The surface this nanobody covers is a mostly helical face of the large ribosomal subunit protein uL22 from Phycisphaerae, together with the loops beside it. It is rich in arginine and lysine, with a few hydrophobic side chains among them. Every structure and binding outcome here is computed, and none has been measured.

Target sequence: MPYTNVHRGARISPTKVRPVMDLIRSKPIDQADSILRMCKRRAAVYILRALDAARENARSAGDLTSDQMRRLVVSDARVDSGPTMKRFQPKDRGRAHAIKKRTSHITIAVDVK

Starting nanobody: QVKLQQSGGGLVQPGGSLRLSCAASESIINALATGWYRQAPGNQRELVATILILDYTGYADSVKGRFTISRDNAKNTVYLQMNNLEPGDTAVYYCNLQFDGDDDDTIDYWGQGTQVTVSS

Co-folded model of the target and the binder:
Amino acid sequence: MPYTNVHRGARISPTKVRPVMDLIRSKPIDQADSILRMCKRRAAVYILRALDAARENARSAGDLTSDQMRRLVVSDARVDSGPTMKRFQPKDRGRAHAIKKRTSHITIAVDVK
Amino acid sequence: QVKLQQSGGGLVQPGGSLRLSCAASESIINALATGWYRQAPGNQRELVATILILDYTGYADSVKGRFTISRDNAKNTVYLQMNNLEPGDTAVYYCNLQFDGDDDDTIDYWGQGTQVTVSS
């Protein structure tokens, strides 16, 4: 049974997230954690938060032994497009300009292998 | 332009310790990442230790348990405490400060480098 966390509305485009997800997909959770901590990309922080939460969901459910917790792998690592937000950003001369900010929904699931 | 001033390197015997410092000319509290790289002669520069935003830390396998990265936001300074130094740690060490740029790009700033030499 997979233990999942979704971080909704992350302020990052999906195209920036996917390459980092590809690095950790199907990896043991401890290896994925190490990869993300050495990955100097903004996406890695959002993914680490989701990974930490998924691991904690598995622990708090109480259904796994300590050995099973150590054997968790990243069974799902995907990103979906979230809402695109319109923002008005100050530019020059006090004028605001409309810009679009993409968001992502980051899904991390862990399961015993 | 952010300027990074490094200090704390030098010559040390195996088993010794050094503490490297990297002072930034501007606030580091909102940095996406900060960290330390090293480069030995003939090798590519390698990431040694890093602090990501939200204070996640990462270490290269070769230094885990011996090196500790930290920062002092009030002093805009990043530190690398290096314990149980080995001859293989001999390199020029560079601090790096990374900020978000436009359109999901990043902006990197580098320190000038400091020599660390571990020899008997």
């Amino acid at each position: 049974m997979p233990y999942t966390n979704v971080h909704r509305g992350a302020r990052i485009s999906p195209t920036k997230v996917r390459p980092v997800m590809d690095l950790i997909r199907s990896k043991p959770i401890d290896q994925a954690d190490s990869i993300l901590r050495m990955c100097k990309r903004r996406a890695a922080v959002y993914i680490l938060r989701a990974l930490d939460a998924a691991r904690e969901n598995a622990r708090s459910a109480g259904d796994l032994t300590s050995d099973q917790m150590r054997r968790l792998v990243v069974s799902d690592a995907r990103v979906d497009s979230g809402p695109t937000m319109k923002r008005f950003q100050p530019k020059d001369r006090g004028r605001a300009h409309a810009i679009k900010k993409r968001t992502s929904h980051i899904t991390i699931a862990v399961d015993v292998k | 332009q952010v300027k990074l001033q490094q200090s704390g390197g030098g010559l040390v015997q195996p088993g010794g310790s050094l503490r490297l410092s990297c002072a930034a000319s501007e606030s580091i509290i909102n940095a996406l990442a900060t960290g330390w790289y090293r480069q030995a002669p003939g090798n590519q520069r390698e990431l040694v230790a890093t602090i990501l935003i939200l204070d996640y830390t990462g270490y290269a396998d070769s230094v885990k348990g011996r090196f500790t990265i930290s920062r002092d936001n009030a002093k805009n300074t990043v530190y690398l405490q290096m314990n149980n130094l080995e001859p293989g740690d001999t390199a020029v060490y560079y601090c790096n400060l990374q900020f978000d740029g436009d359109d999901d790009d990043t902006i990197d700033y580098w320190g000038q480098g400091t020599q660390v030499t571990v020899s008997s």

Numbering runs sequentially along each chain and follows no antibody scheme. In the starting model, the binder's CDR2 lies along the target helices, from Arg37 to Asp52. The acidic CDR3 reaches toward the target's Lys16 and Arg42, while framework Tyr37 and CDR3 Asn96 hydrogen-bond to the target's Lys40. Each candidate carries mutations in the binder and is compared with the baseline, the best design up to that point.

Taken alone, tyrosine 56 to phenylalanine is predicted to bind less tightly than the baseline. In CDR2, the tyrosine rests against the target's Arg37, Leu48 and Arg49 and hydrogen-bonds to its Asp52. Phenylalanine keeps the ring but lacks the hydroxyl, and the candidate cannot be placed reliably on the target. This suggests that the hydrogen bond helps anchor the loop.

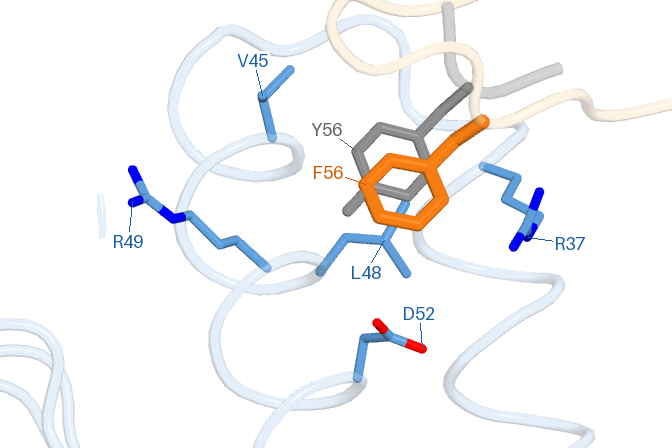
Tyrosine 56 to phenylalanine near the target's Arg37, Leu48, Arg49 and Asp52, with the old side chain gray, the new one orange and target residues blue. Dashes in these pictures mark polar contacts in a single prediction; the text counts only contacts that most of the models share.

Versus the baseline, isoleucine 53 to arginine binds better in the prediction. This CDR2 isoleucine sits against the target's Val45, which the arginine only grazes. The contacts do not explain the gain, and Arg53 is carried forward.

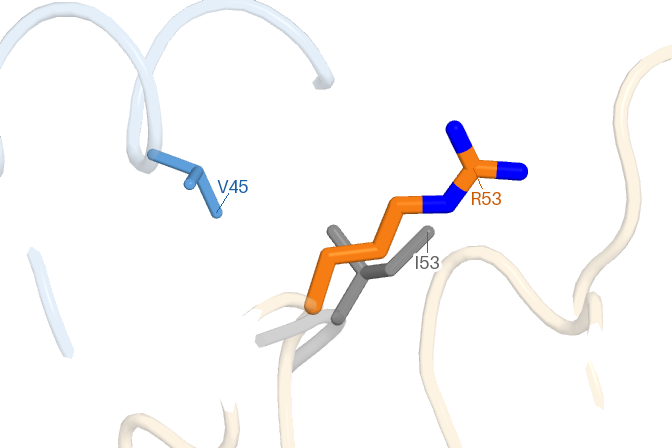
Isoleucine 53 to arginine beside the target's Val45.

Relative to the new baseline, combining tyrosine 56 to glycine, threonine 57 to arginine and asparagine 96 to tyrosine is expected to bind far worse. No dependable pose emerges. Glycine removes the ring and its bond to the target's Asp52, while the other mutations alter residues that hydrogen-bond to the target's Arg37 (through the backbone of Thr57) and Lys40. Their effects cannot be separated.

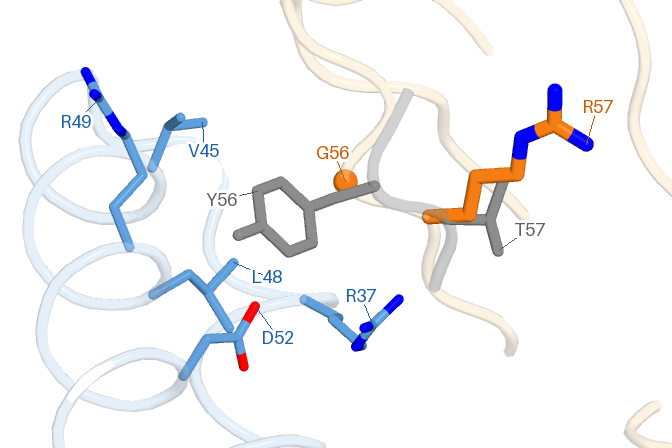
Tyrosine 56 to glycine and threonine 57 to arginine, laid onto the earlier design's pose near the target's Arg37, Leu48 and Asp52.

Together, leucine 32 to histidine, aspartate 100 to glutamine and aspartate 104 to tyrosine greatly weaken predicted binding. All three original residues meet the target's Arg42, Leu32 by packing from CDR1 and the CDR3 aspartates through salt bridges. The candidate has no trustworthy placement. Lost charge pairing is a plausible cause, though the histidine may contribute.

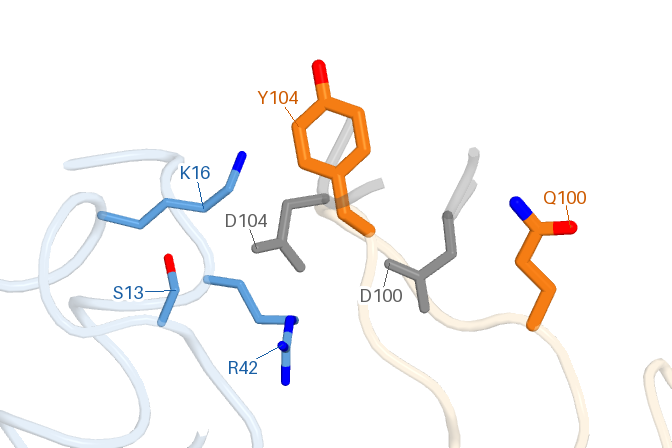
Aspartate 104 to tyrosine and aspartate 100 to glutamine, with the target's Ser13, Lys16 and Arg42.

The candidate with leucine 52 to glutamate, tyrosine 56 to isoleucine and glutamine 98 to methionine is modelled to bind far less tightly than the baseline. Its position on the target is unresolved. Glutamate puts a charge where leucine lies against the target's Arg37 and Val45, and isoleucine cannot hydrogen-bond to the target's Asp52. Either could be costly, and the effect of replacing Gln98, which only brushes the target's Lys40, is unknown.

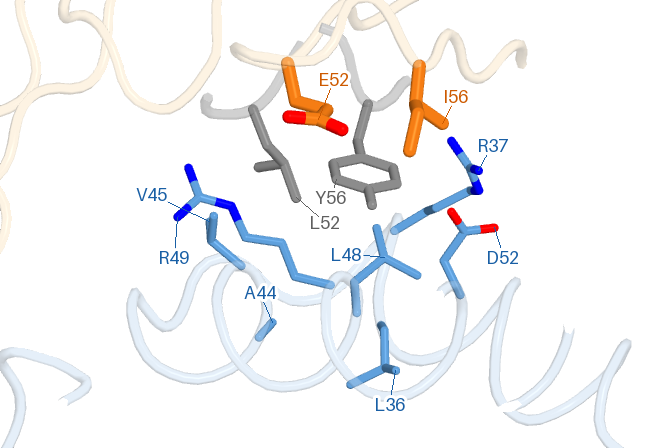
Leucine 52 to glutamate and tyrosine 56 to isoleucine among the target's Arg37, Val45, Leu48 and Asp52.

Against the baseline, glutamine 98 to serine is predicted to bind better. Where the CDR3 glutamine hardly reaches the target's Lys40, serine packs against it and forms a hydrogen bond. The binder's Tyr37 also regains its bond to that lysine, although Leu47 loses contact with it. A short polar side chain seems to let the lysine settle among its partners. Ser98 joins the baseline.

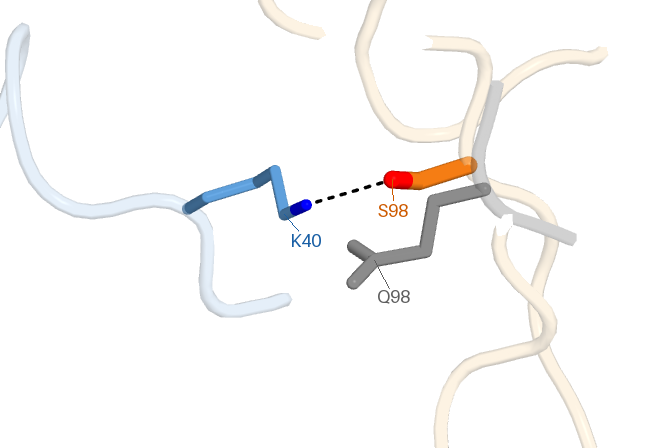
Glutamine 98 to serine beside the target's Lys40.

By comparison with that design, leucine 52 to arginine is expected to bind far worse. The arginine gives up leucine's packing on the target's Arg37 and Val45, instead bonding to the backbone of Arg37 and Cys39 and lying against Lys40. The binder's Ala33 and Tyr37 lose their hold on that lysine. The new hydrogen bonds apparently cannot pay for lost hydrophobic packing and a positive charge beside Lys40.

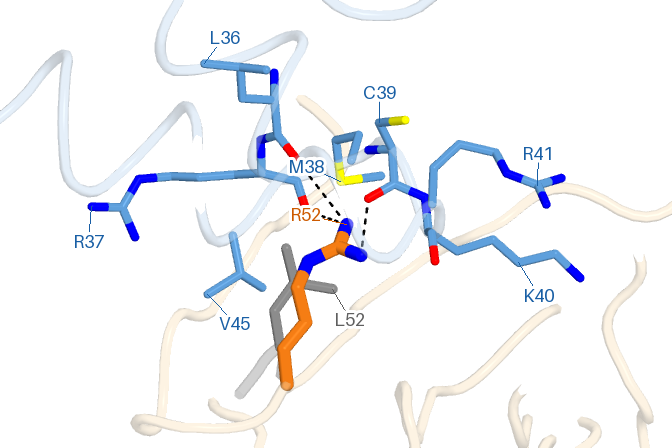
Leucine 52 to arginine with the target's Arg37, Cys39, Lys40 and Val45.

Aspartate 100 to tryptophan weakens computed binding to the target. Tryptophan still lies against the target's Arg42 but cannot form aspartate's salt bridge. Aromatic rings often stack well on arginine, yet here the negative charge appears to be worth more.

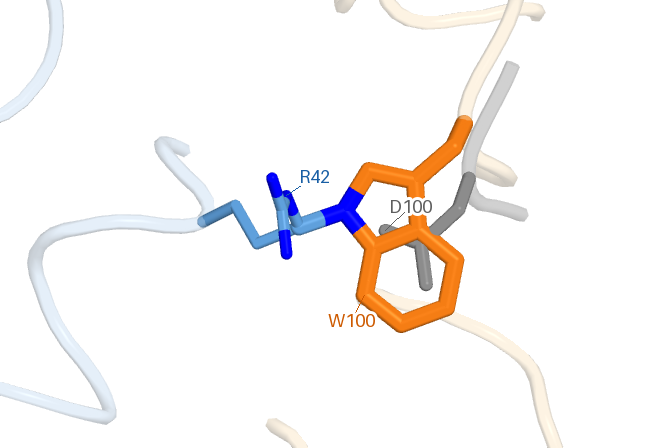
Aspartate 100 to tryptophan beside the target's Arg42.

Taken together, tyrosine 56 to arginine, serine 98 to glycine and aspartate 104 to leucine give a candidate predicted to bind far less tightly. It finds no reliable pose. The mutations remove the ring on the target's Leu48, the hydroxyl bonded to Lys40 and a carboxylate paired with Arg42. Arginine could in principle pair with the target's Asp52, but nothing here shows it doing so.

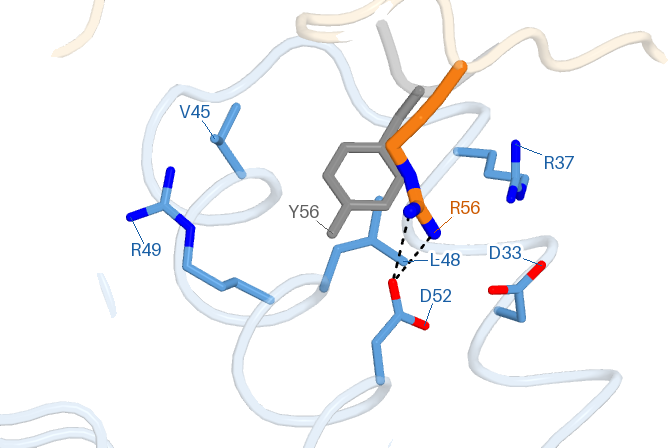
Tyrosine 56 to arginine near the target's Arg37, Leu48, Arg49 and Asp52.

Versus the baseline, the combination of threonine 34 to methionine, phenylalanine 99 to tyrosine and glycine 101 to threonine binds better in the model. Position 34 in CDR1 and position 99 in CDR3 make no lasting target contact before or after, while Thr101 adds a backbone hydrogen bond to the target's Arg42. The binder's Asp102 gains a backbone bond to the target's Lys101, and Asp105 a salt bridge to Lys16. CDR3 may be better seated, but no mutation can take individual credit. All three are carried forward.

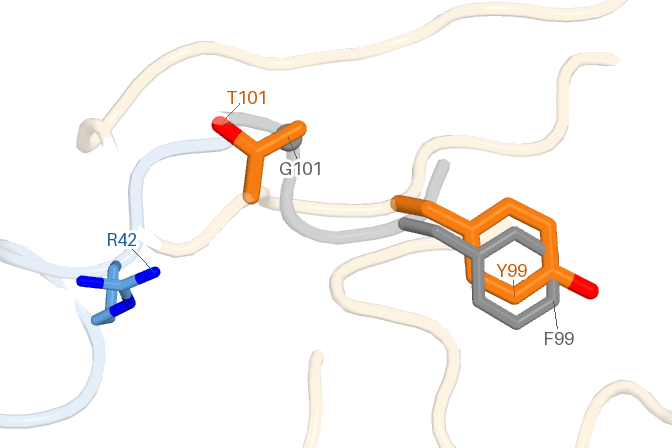
Glycine 101 to threonine and phenylalanine 99 to tyrosine, with the target's Arg42.

Relative to this baseline, tyrosine 59 to asparagine is expected to bind about the same. Both side chains at this CDR2 position only skim the target's Met38. Elsewhere, the binder's Thr50 gains contacts with the target's Arg37 and Lys40, while Asp108 loses its salt bridge to Lys40. The baseline keeps Tyr59.

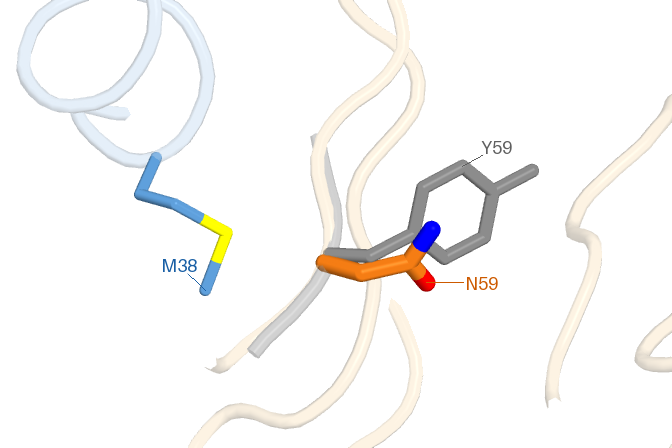
Tyrosine 59 to asparagine beside the target's Met38.

Jointly, leucine 54 to phenylalanine, serine 98 to glutamine and aspartate 103 to valine sharply weaken predicted binding. In CDR2, phenylalanine covers the target's Val45 and Arg49 as leucine does. Glutamine, however, gives up the hydrogen bond to the target's Lys40, and valine the salt bridge to its Lys101. These polar losses look the likelier cause, consistent with serine's earlier advantage over glutamine, though the larger ring cannot be ruled out.

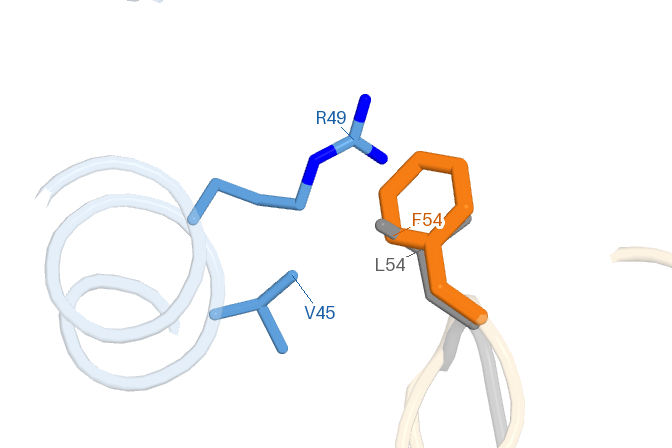
Leucine 54 to phenylalanine against the target's Val45 and Arg49.

The candidate with alanine 33 to serine, tyrosine 59 to isoleucine and aspartate 100 to serine is computed to bind less tightly than the baseline. In CDR1, Ser33 makes only slight contact with the target's Lys40, where alanine packs, and Ile59 stays marginal to the target's Met38. Ser100 touches the target's Arg42 without a salt bridge. That echoes the tryptophan result, although Ser33 may share responsibility.

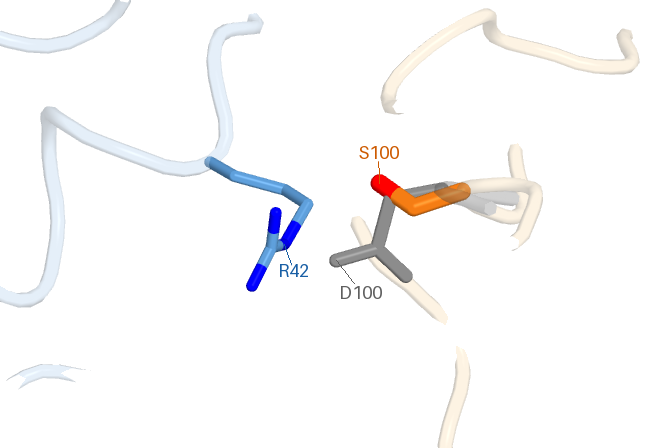
Aspartate 100 to serine beside the target's Arg42.

Versus the baseline, alanine 33 to glutamine is predicted to bind far worse. Glutamine still packs on the target's Lys40, but the binder's Leu32, Thr101 and Asp104 lose contacts with the target's Arg41, Arg42 and Ile12, respectively. The longer side chain may crowd a tight space and shift the surrounding loops.

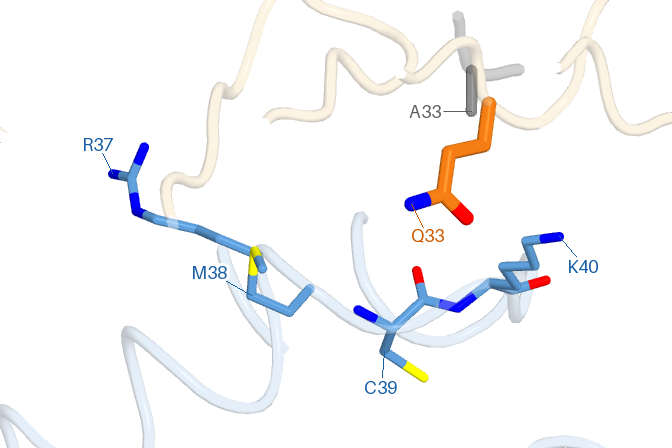
Alanine 33 to glutamine among the target's Arg37, Met38, Cys39 and Lys40.

Relative to the baseline, combining tyrosine 56 to valine, aspartate 100 to glutamate and aspartate 104 to serine is expected to bind much worse. Valine still meets the target's Arg37 and Leu48 but offers Asp52 no hydrogen bond. Glutamate preserves its salt bridge to the target's Arg42. Ser104 hydrogen-bonds to the target's Lys16 but lacks aspartate's links to Ile12, Ser13 and Arg42. Keeping the charge at position 100 is evidently not enough in this combination.

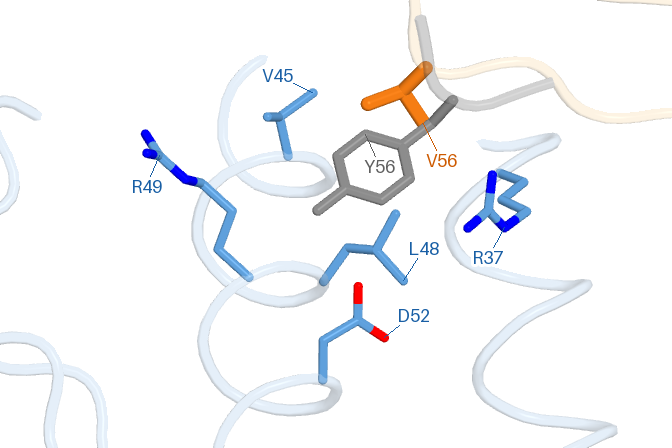
Tyrosine 56 to valine near the target's Arg37, Leu48 and Asp52.

Tyrosine 59 to methionine leaves predicted binding essentially unchanged. Methionine likewise only grazes the target's Met38, and the binder's Asp102 loses its backbone bond to the target's Lys101 at no clear cost. Together with the asparagine result, this suggests a tolerant, peripheral position. Tyr59 stays.

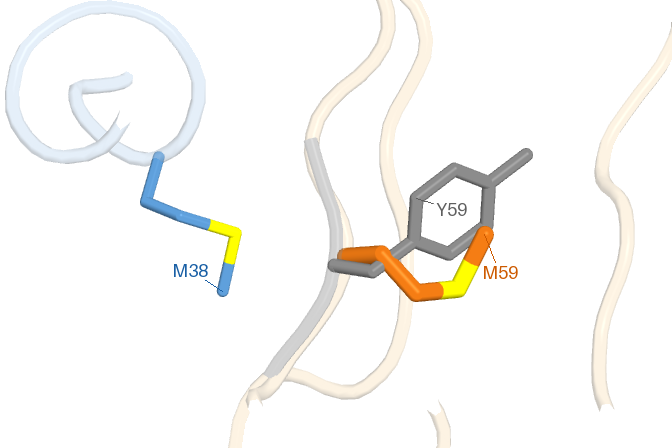
Tyrosine 59 to methionine beside the target's Met38.

On its own, arginine 53 to serine is modelled to bind less tightly than the baseline. Arginine packs on the target's Val45 in this baseline, whereas serine scarcely reaches it, and CDR3 loses contacts with the target's Ile12, Lys16 and Arg42. Since isoleucine also packs on Val45 yet trails arginine, that contact alone does not explain the preference.

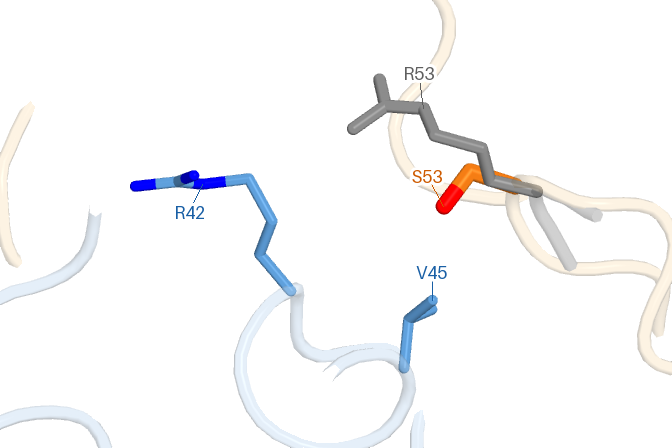
Arginine 53 to serine with the target's Arg42 and Val45.

The best design overall carries Met34, Arg53, Ser98, Tyr99 and Thr101. It has a confidently modelled interface and is predicted to bind far better than the starting nanobody.

Final nanobody: QVKLQQSGGGLVQPGGSLRLSCAASESIINALAMGWYRQAPGNQRELVATILRLDYTGYADSVKGRFTISRDNAKNTVYLQMNNLEPGDTAVYYCNLSYDTDDDDTIDYWGQGTQVTVSS

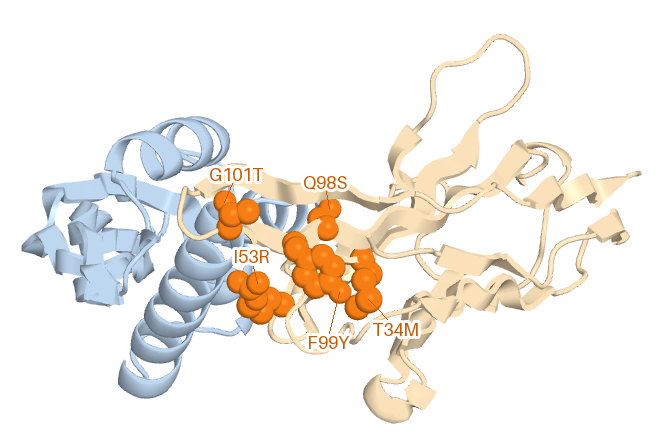
The final complex, with the target pale blue, the binder pale orange and the side chains that differ from the start as orange spheres.

Along the target helices, the predictions favor a binder with Tyr56, whose ring packs on the target's Arg37 and Leu48 while its hydroxyl reaches Asp52. They favor hydrophobic Leu52 against the target's Val45, with Arg53 alongside. Around the target's Lys40, they favor small side chains, Ala33 and Ser98, with the binder's Tyr37 and Asn96 supplying further hydrogen bonds.

For the basic patch, they favor an acidic CDR3. The binder's Asp100 and Asp104 pair with the target's Arg42, Asp103 with Lys101, Asp105 with Lys16 and Asp108 with Lys40, though only Asp100 is tested alone. Met34, Tyr99 and Thr101 are supported as a set, and position 59 has room to vary. The changes to avoid, on these predictions, are losing the hydroxyl at 56, placing a positive charge at 52, putting glutamine at 33 or 98, and neutralizing the aspartates that face the target's Arg42.